Nanobody variants against a Bartonella integrase DNA-binding domain-containing protein

The surface covered by this nanobody was a mostly helical face of an integrase DNA-binding domain-containing protein from Bartonella. It combined leucines and aromatic side chains with charged groups, including a loop arginine and nearby glutamates.

Target sequence: MRAIHRLSAVFVKLYPQDKYCDGAGLWLNVRKDNTRSWFFRYTHHNKRREMGLGSVTRLSLKEARELARYYSDILKEVNDPIVFREQTFLKQ

Starting nanobody (VHH, 116 residues): QLQLVESGGGLVQAGGSMRLSCAASGTFIIIRMGWHRQAPGKQRELVAKIFLDLITYDDSVKGRFTISRDNTKNTVYLQMNSLKVEDTAVYYCAADLVLNDDYTYWGQGTQVTVSS

Here is the predicted structure of the unmutated complex.
């Protein structure tokens, strides 16, 4: 298992354009236009998947870590986190 | 579709207690729920929130207010103890859904007035 909590909350707004791994499936995407968002990267049935979690303006680094952990637990117990999220919100 | 219904506000003497409730309608998974308040002439500020296993309080209410959630009802509560005149504000319930990362849903607000 690779190290976790690799990013610094102080520097979330300062990292240059790139995708950065925090560990445990959490990534920061800094785009060319300087927009910044979190995503969860995982493997499901031998396919790499990426699932958007939300903007840095809505989710702190600490909150993004908790959300990535939440979806990590879903992956261990059920099928695809993307499908789980969509099915849960479509139950109405 | 998501509606937030606050209840429990009103008038209370300084030093008193009050409990606010916020119920979310529907079957949505709500990742973050919490309370904000807005006093006259001030900006809306965070009071307390629950995000999954994380609880956050504004420093001005730590030790006096307690946020809790009923996991079976999509309902969040704010127990307010040792109330001060400075706590007078309109209290708003807020919620974020996982799929709607661009939206925060707000209740209509409930007035809390603390008299000296």
């Amino acid at each position: 298992m690779r190290a976790i909590h690799r990013l610094s909350a102080v520097f979330v707004k300062l990292y240059p354009q790139d995708k950065y791994c925090d560990g445990a499936g959490l990534w920061l995407n800094v785009r060319k236009d300087n927009t910044r968002s979190w995503f969860f990267r995982y493997t499901h049935h031998n396919k790499r998947r990426e699932m958007g979690l939300g903007s840095v303006t809505r989710l702190s680094l600490k909150e993004a870590r908790e959300l990535a952990r939440y979806y990590s637990d879903i992956l261990k117990e059920v099928n695809d986190p993307i499908v789980f999220r969509e099915q849960t919100f479509l139950k109405q | 579709q998501l509606q937030l219904v606050e209840s429990g506000g009103g008038l209370v003497q300084a030093g008193g207690s009050m409990r606010l409730s916020c119920a979310a309608s529907g079957t949505f998974i709500i990742i973050r729920m919490g309370w904000h308040r807005q006093a006259p002439g001030k900006q809306r500020e965070l009071v307390a929130k629950i995000f999954l296993d994380l609880i956050t309080y504004d420093d001005s209410v730590k030790g006096r207010f307690t946020i809790s959630r009923d996991n079976t009802k999509n309902t969040v509560y704010l127990q307010m103890n040792s109330l001060k005149v400075e706590d007078t504000a309109v209290y708003y319930c807020a919620a974020d859904l996982v799929l709607n990362d661009d939206y925060t849903y707000w209740g209509q607000g409930t007035q809390v007035t603390v008299s000296s």

Nothing was tested at the bench; all structures and binding outcomes were computed. Numbering is sequential along each chain, with no antibody scheme applied. Each trial made substitutions in the best nanobody so far, called the parent, and was compared with it. Substitutions were carried forward only where stated.

Trial 1 made L52Y in CDR2, where Leu52 rested against target Glu66, Leu67 and Tyr70. With L52Y, predicted binding came out weaker than for the parent. The variant could not be placed reliably on the target, so its contacts were unknown; the ring may have been too bulky.

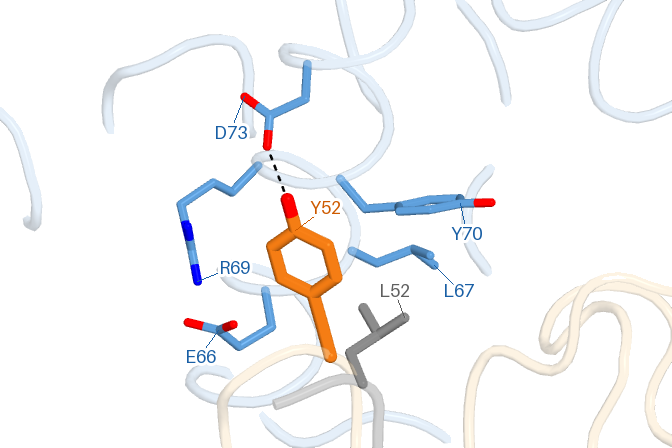
L52Y, with the old side chain gray, the new one orange, and target Glu66, Leu67, Arg69 and Tyr70 blue. In every panel, a dashed line is a polar contact in that particular model; only those that persist from model to model count as bonds in the text.

Trial 2 made L99S in CDR3, where Leu99 had no consistent partner. Against the parent, modelled binding was stronger, and L99S was kept. Ser99 met target Phe89, and binder Ile30 reached target Tyr70. Binder Phe51, Val98 and Thr104 lost their respective contacts with target Glu66, Phe89 and Arg58. A smaller residue may have let the loop settle more comfortably.

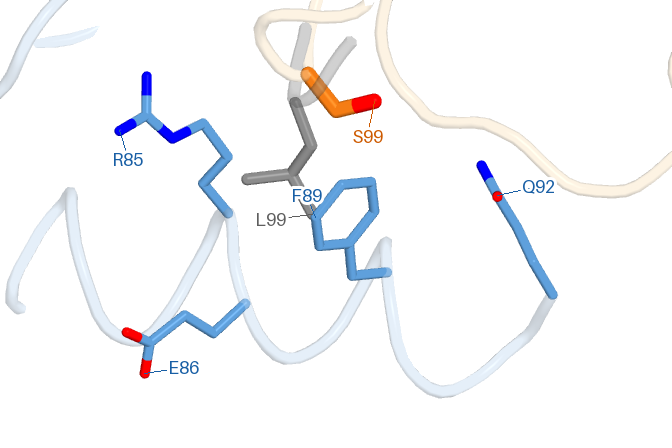
L99S with target Arg85, Glu86, Phe89 and Gln92.

Trial 3 combined R32H in CDR1 with V98T in CDR3. Arg32 formed a salt bridge with target Glu63 and a hydrogen bond to the backbone of target Arg58, while Val98 grazed target Arg58 and Leu67. The pair was predicted to leave the nanobody much less able to bind. No dependable bound structure emerged. Histidine, shorter and mostly neutral, probably could not replace the arginine's bonds, although neither substitution was tried alone.

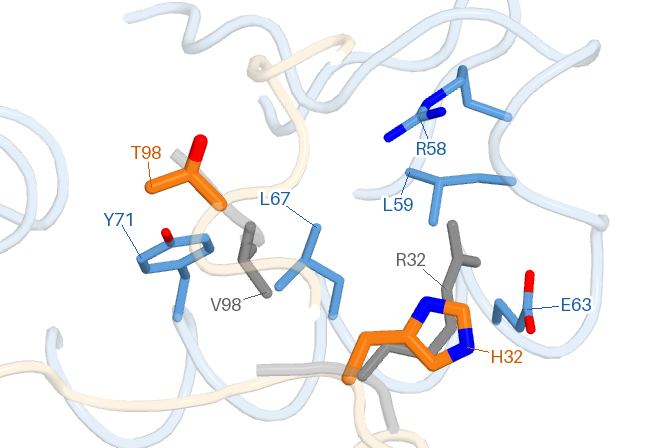
R32H and V98T with target Arg58, Leu59, Glu63 and Leu67.

Trial 4 made L52Y in the parent carrying Ser99, where Leu52 still touched target Glu66, Leu67 and Tyr70. The variant showed greatly reduced binding in the prediction. Its position on the target was again uncertain, consistent with a poor fit for tyrosine in either background.

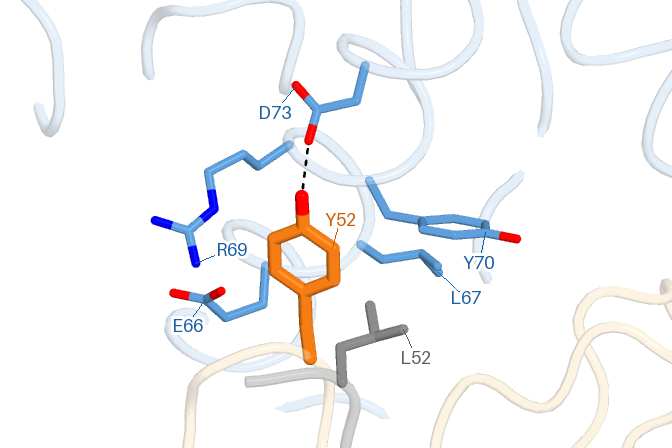
L52Y with target Glu66, Leu67, Arg69 and Tyr70.

Trial 5 examined D53I in CDR2. Asp53 formed a salt bridge with target Arg69 and hydrogen-bonded through its backbone to the similarly charged target Glu66. Computed binding was diminished. Ile53 lay against Glu66, and binder Val98 reached target Arg85, but binder Ile30 and Arg32 lost packing with target Tyr70 and Glu63, respectively. A branched hydrophobic residue may have suited this charged edge poorly.

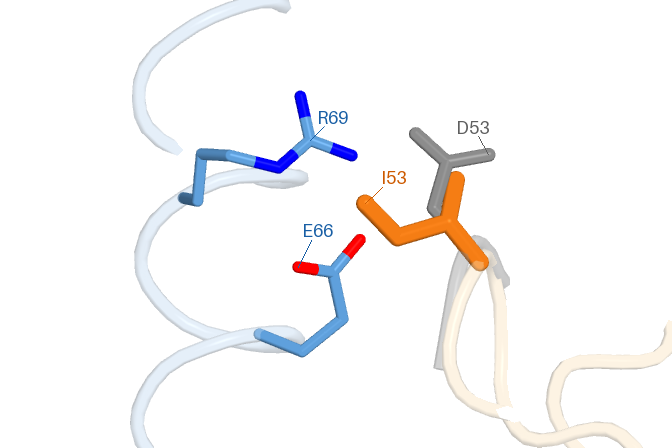
D53I with target Glu66 and Arg69.

Trial 6 paired T27W in CDR1 with D101K in CDR3. Thr27 brushed target Gln92, and the Asp101 backbone hydrogen-bonded to target Arg58. With both substitutions, predicted binding came out weaker than for the parent. Trp27 only skimmed target Lys91, and Lys101 kept the backbone bond. The contacts explained little, though a positive charge near Arg58 may have been unfavorable.

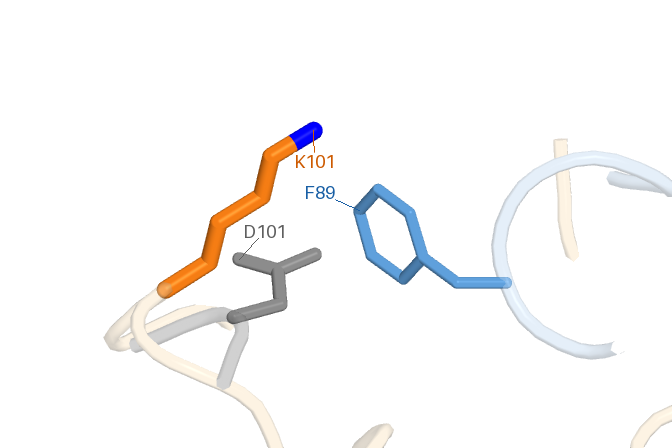
D101K with target Phe89.

Trial 7 made V98L and D101P. Val98 lightly touched target Arg58 and Leu67, and Asp101 held its backbone bond to Arg58. Relative to the parent, modelled binding was stronger, and both were carried forward. Leu98 nestled against target Tyr70, Tyr71 and Phe84, while Pro101 preserved the backbone bond. Binder Phe51 regained target Glu66, although binder Ile30 and Arg32 lost some packing. The longer leucine plausibly filled the aromatic patch and proline may have stiffened the loop, but their contributions were not separated.

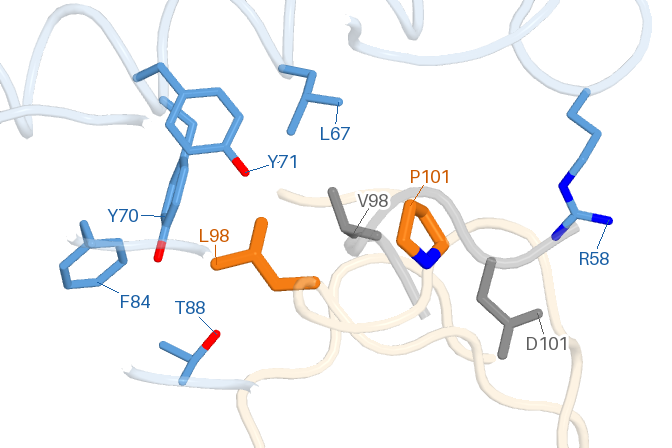
V98L and D101P with target Arg58, Tyr70, Tyr71 and Phe84.

Trial 8 combined L97A and L98V in CDR3. Leu97 grazed target Gln92, whereas Leu98 sat against target Tyr70, Tyr71 and Phe84. The pair was expected to leave the nanobody less able to bind. Ala97 had no lasting contact, and Val98 met target Arg85 instead of the aromatic patch. Losing that patch was a likely cost, though L97A could have contributed.

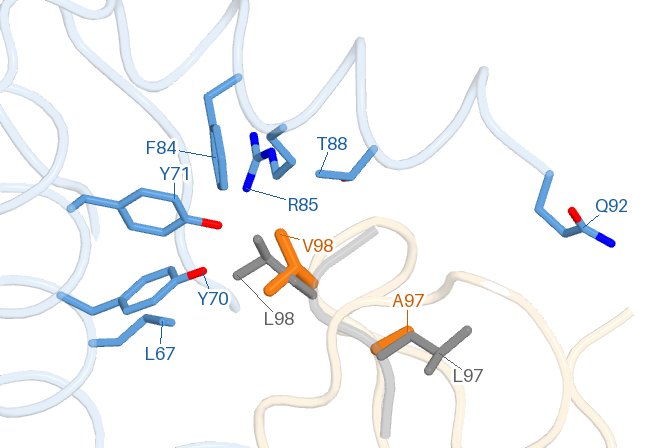
L97A and L98V with target Tyr70, Tyr71, Phe84, Arg85 and Gln92.

Trial 9 made P101Q and Y103E in CDR3. Pro101 bonded through its backbone to target Arg58, which Tyr103 only brushed. The variant showed essentially unchanged predicted binding. Gln101 kept that bond, touched target Leu53 and hydrogen-bonded to its backbone, while Glu103 remained peripheral. The added bond may merely have repaid the cost of displacing water.

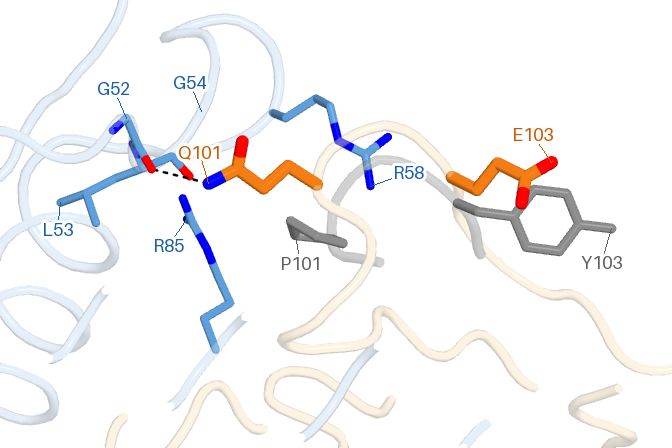
P101Q and Y103E with target Leu53, Arg58 and Arg85.

Trial 10 examined F28S in CDR1 together with L52V. Phe28 lay against target Gln92, and Leu52 against target Glu66, Leu67 and Tyr70. Computed binding was sharply diminished. Ser28 hardly reached Gln92, and Val52 retained only Glu66. Binder Leu54 lost target Glu66 and binder Leu98 lost target Tyr71, while binder Ile31 and Asp102 gained target Leu67 and Arg58, respectively. Shrinking both side chains seemed to unsettle the wider interface.

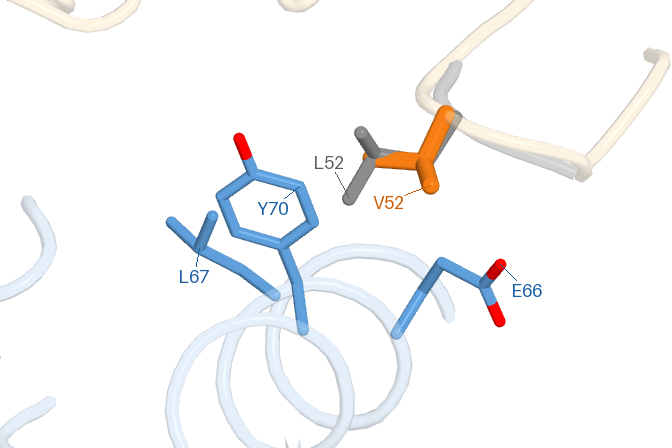
L52V with target Glu66, Leu67 and Tyr70.

Trial 11 made L52V alone, at the leucine touching target Glu66, Leu67 and Tyr70. With L52V, predicted binding came out weaker than for the parent. Val52 kept Glu66 and Tyr70 but missed Leu67, suggesting that leucine's reach mattered. The milder loss than in trial 10 implied that F28S had added to the damage there.

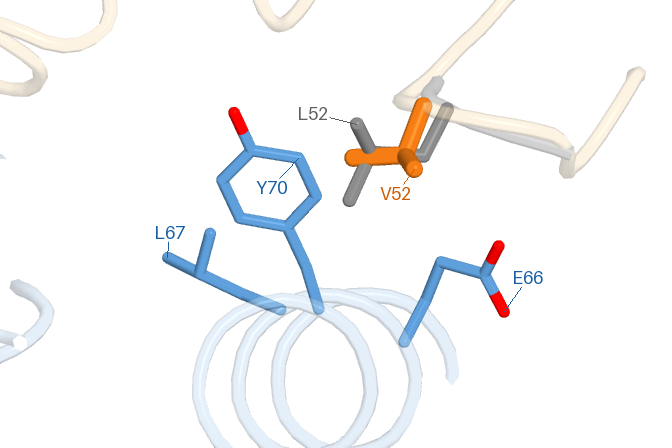
L52V beside target Glu66, Leu67 and Tyr70.

Trial 12 made L98W, replacing the leucine against target Tyr70, Tyr71 and Phe84. Compared with the parent, modelled binding was weaker. Trp98 kept both tyrosines and added target Leu67 and Phe89, but lost Phe84. Binder Ile29 switched from Phe84 to Phe89, and binder Phe28 and Ser99 lost packing with target Gln92 and Phe89, respectively. The large ring may have displaced its neighbors.

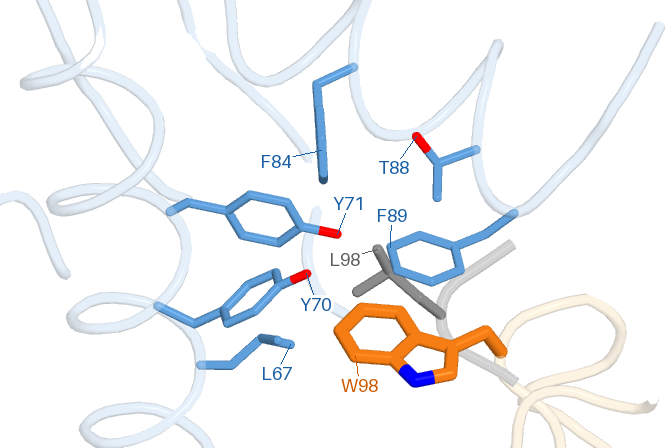
L98W with target Leu67, Tyr70, Tyr71, Phe84 and Phe89.

Trial 13 tried L98Y at the same leucine in the target's aromatic patch. It was predicted to leave the nanobody far less able to bind. Tyr98 lay outside the patch, against target Arg85 and Phe89, with a hydrogen bond to Arg85. Binder Ile29 also lost target Phe84. The new polar bond apparently could not make up for the lost hydrophobic fit.

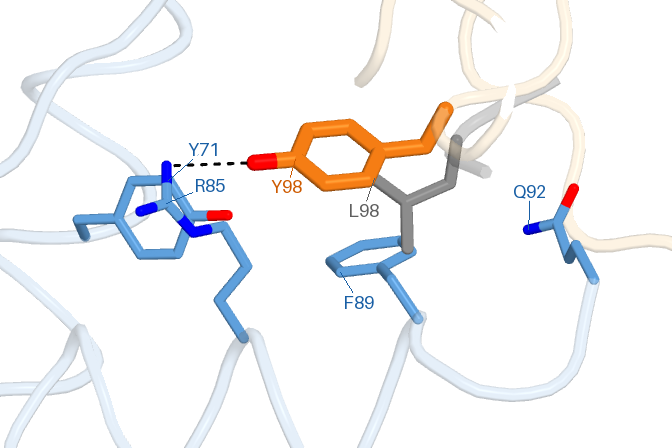
L98Y, with the old binder overlaid on the new pose, beside target Tyr71, Arg85, Phe89 and Gln92.

Trial 14 combined L52Y and L54R in CDR2. Leu52 touched target Glu66, Leu67 and Tyr70, and Leu54 lay along target Lys62, Glu63 and Glu66. The variant showed greatly reduced computed binding. No trustworthy complex was obtained. Since tyrosine at 52 had already fared poorly alone, the effect of Arg54 remained unclear.

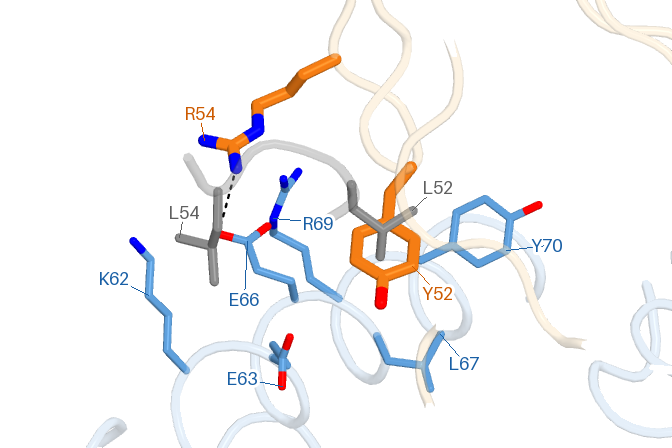
L52Y and L54R with target Lys62, Glu63, Glu66, Leu67 and Tyr70.

Trial 15 examined F51H in CDR2, where Phe51 contacted target Leu59, Glu63, Glu66 and Leu67. Predicted binding was severely diminished. His51 touched only Glu63, hydrogen-bonding to its backbone. The smaller, polar ring probably failed to cover the target's leucines as the phenyl ring had.

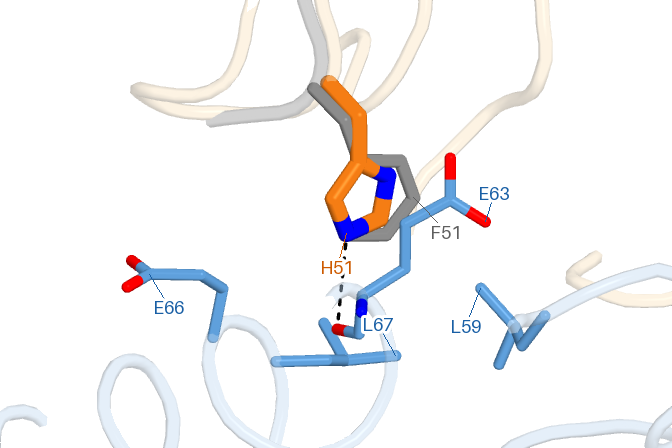
F51H with target Leu59, Glu63, Glu66 and Leu67.

Trial 16 paired D53R with T104V in CDR3. Asp53 formed its salt bridge with target Arg69 near target Glu66, and Thr104 grazed target Arg58. With these substitutions, modelled binding came out about equal to the parent's. Arg53 formed a salt bridge with Glu66 but lay against the positive Arg69, and Val104 had no stable partner. Reversing the charge seemingly traded one attraction and repulsion for another.

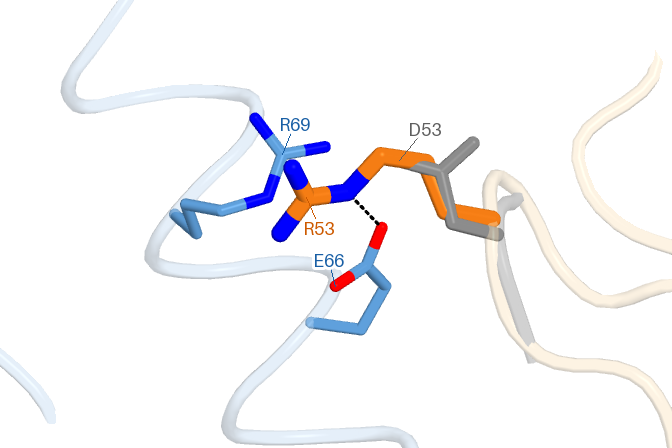
D53R with target Glu66 and Arg69.

Trial 17 made F28V and P101N. Phe28 rested on target Gln92, and the Pro101 backbone bonded to target Arg58. Against the parent, predicted binding was roughly equivalent. Val28 only brushed Gln92, while Asn101 kept the Arg58 bond and added one to the backbone of target Leu53. Either both substitutions were tolerated or their effects cancelled.

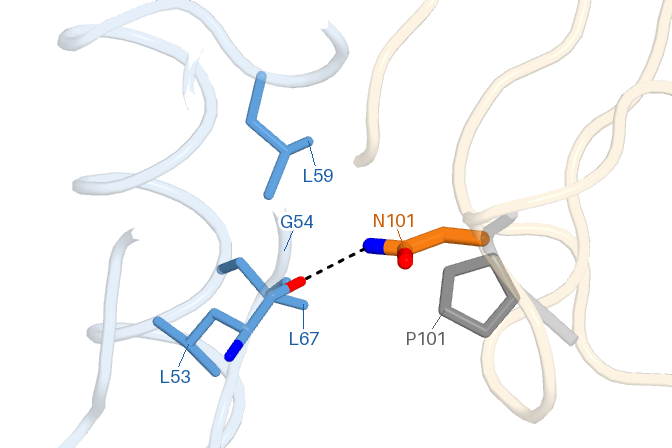
P101N with target Leu53, Gly54, Leu59 and Leu67.

Trial 18 combined D53K and S99R. Asp53 paired with target Arg69 near target Glu66, and Ser99 touched target Phe89 and hydrogen-bonded to target Gln92. The nanobody was expected to remain about as able to bind. Lys53 made a backbone bond to Glu66 but brought positive charge near Arg69, and binder Leu54 lost Glu66. Arg99 kept Phe89 without the Gln92 bond. The lost interactions appeared dispensable or were offset.

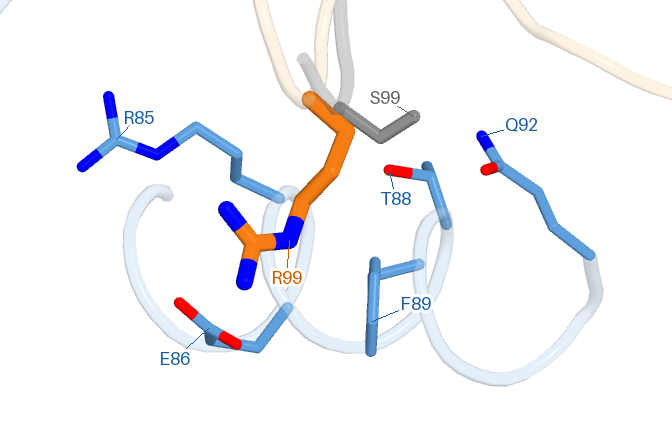
S99R with target Arg85, Thr88, Phe89 and Gln92.

Trial 19 made D53G and S99T. Asp53 again sat by target Arg69 and Glu66, and Ser99 engaged target Phe89 and Gln92. The variant showed improved predicted binding, and both substitutions were kept. Gly53 made no persistent contact. Thr99 preserved serine's interactions and added target Thr88, while binder Asp102 settled against target Arg58. Threonine's extra methyl may have improved packing, and glycine may have eased backbone strain or repulsion from Glu66, but neither was isolated.

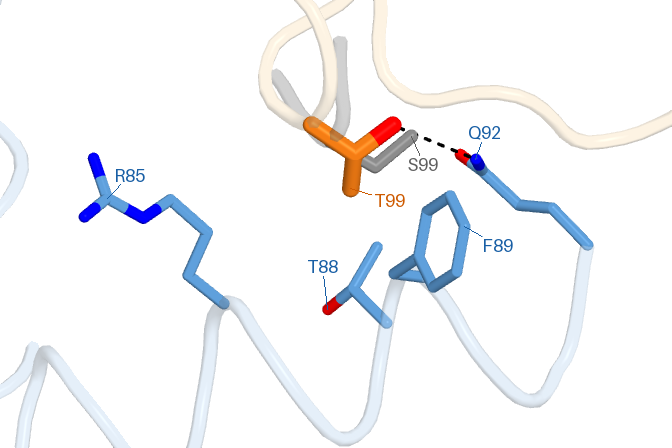
S99T with target Arg85, Thr88, Phe89 and Gln92.

The trial 19 variant was the best overall and was predicted to bind far better than the start, from which it differed by D53G, V98L, L99T and D101P.

Final sequence: QLQLVESGGGLVQAGGSMRLSCAASGTFIIIRMGWHRQAPGKQRELVAKIFLGLITYDDSVKGRFTISRDNTKNTVYLQMNSLKVEDTAVYYCAADLLTNPDYTYWGQGTQVTVSS

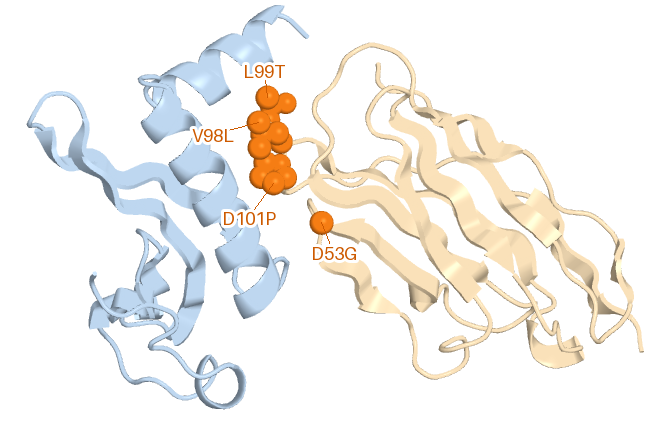
The final complex, with the target pale blue, the binder pale orange and side chains differing from the start as orange spheres.

Overall, the predictions favored hydrophobic side chains of closely matched size at binder positions 51, 52 and 98. Phe51 covered target Leu59 and Leu67, Leu52 spanned target Glu66, Leu67 and Tyr70, and Leu98 fitted against target Tyr70, Tyr71 and Phe84. Around them, the favored design paired binder Arg32 and Lys49 with target Glu63, and binder Asp96 and Asp102 with target Arg58. Of these charged residues only Arg32 was varied, and never alone.

The edges were more permissive. The predictions favored a small hydroxyl-bearing residue at binder position 99, beside target Phe89 and Gln92, and glycine at 53 when accompanied by Thr99. Position 101 kept its backbone bond to target Arg58 with every residue tried, and variants with proline, glutamine or asparagine there ranked alike. The predictions argued against histidine at 51, tyrosine or valine at 52, isoleucine at 53 and large aromatics at 98, and against giving up hydrophobic packing to gain a hydrogen bond.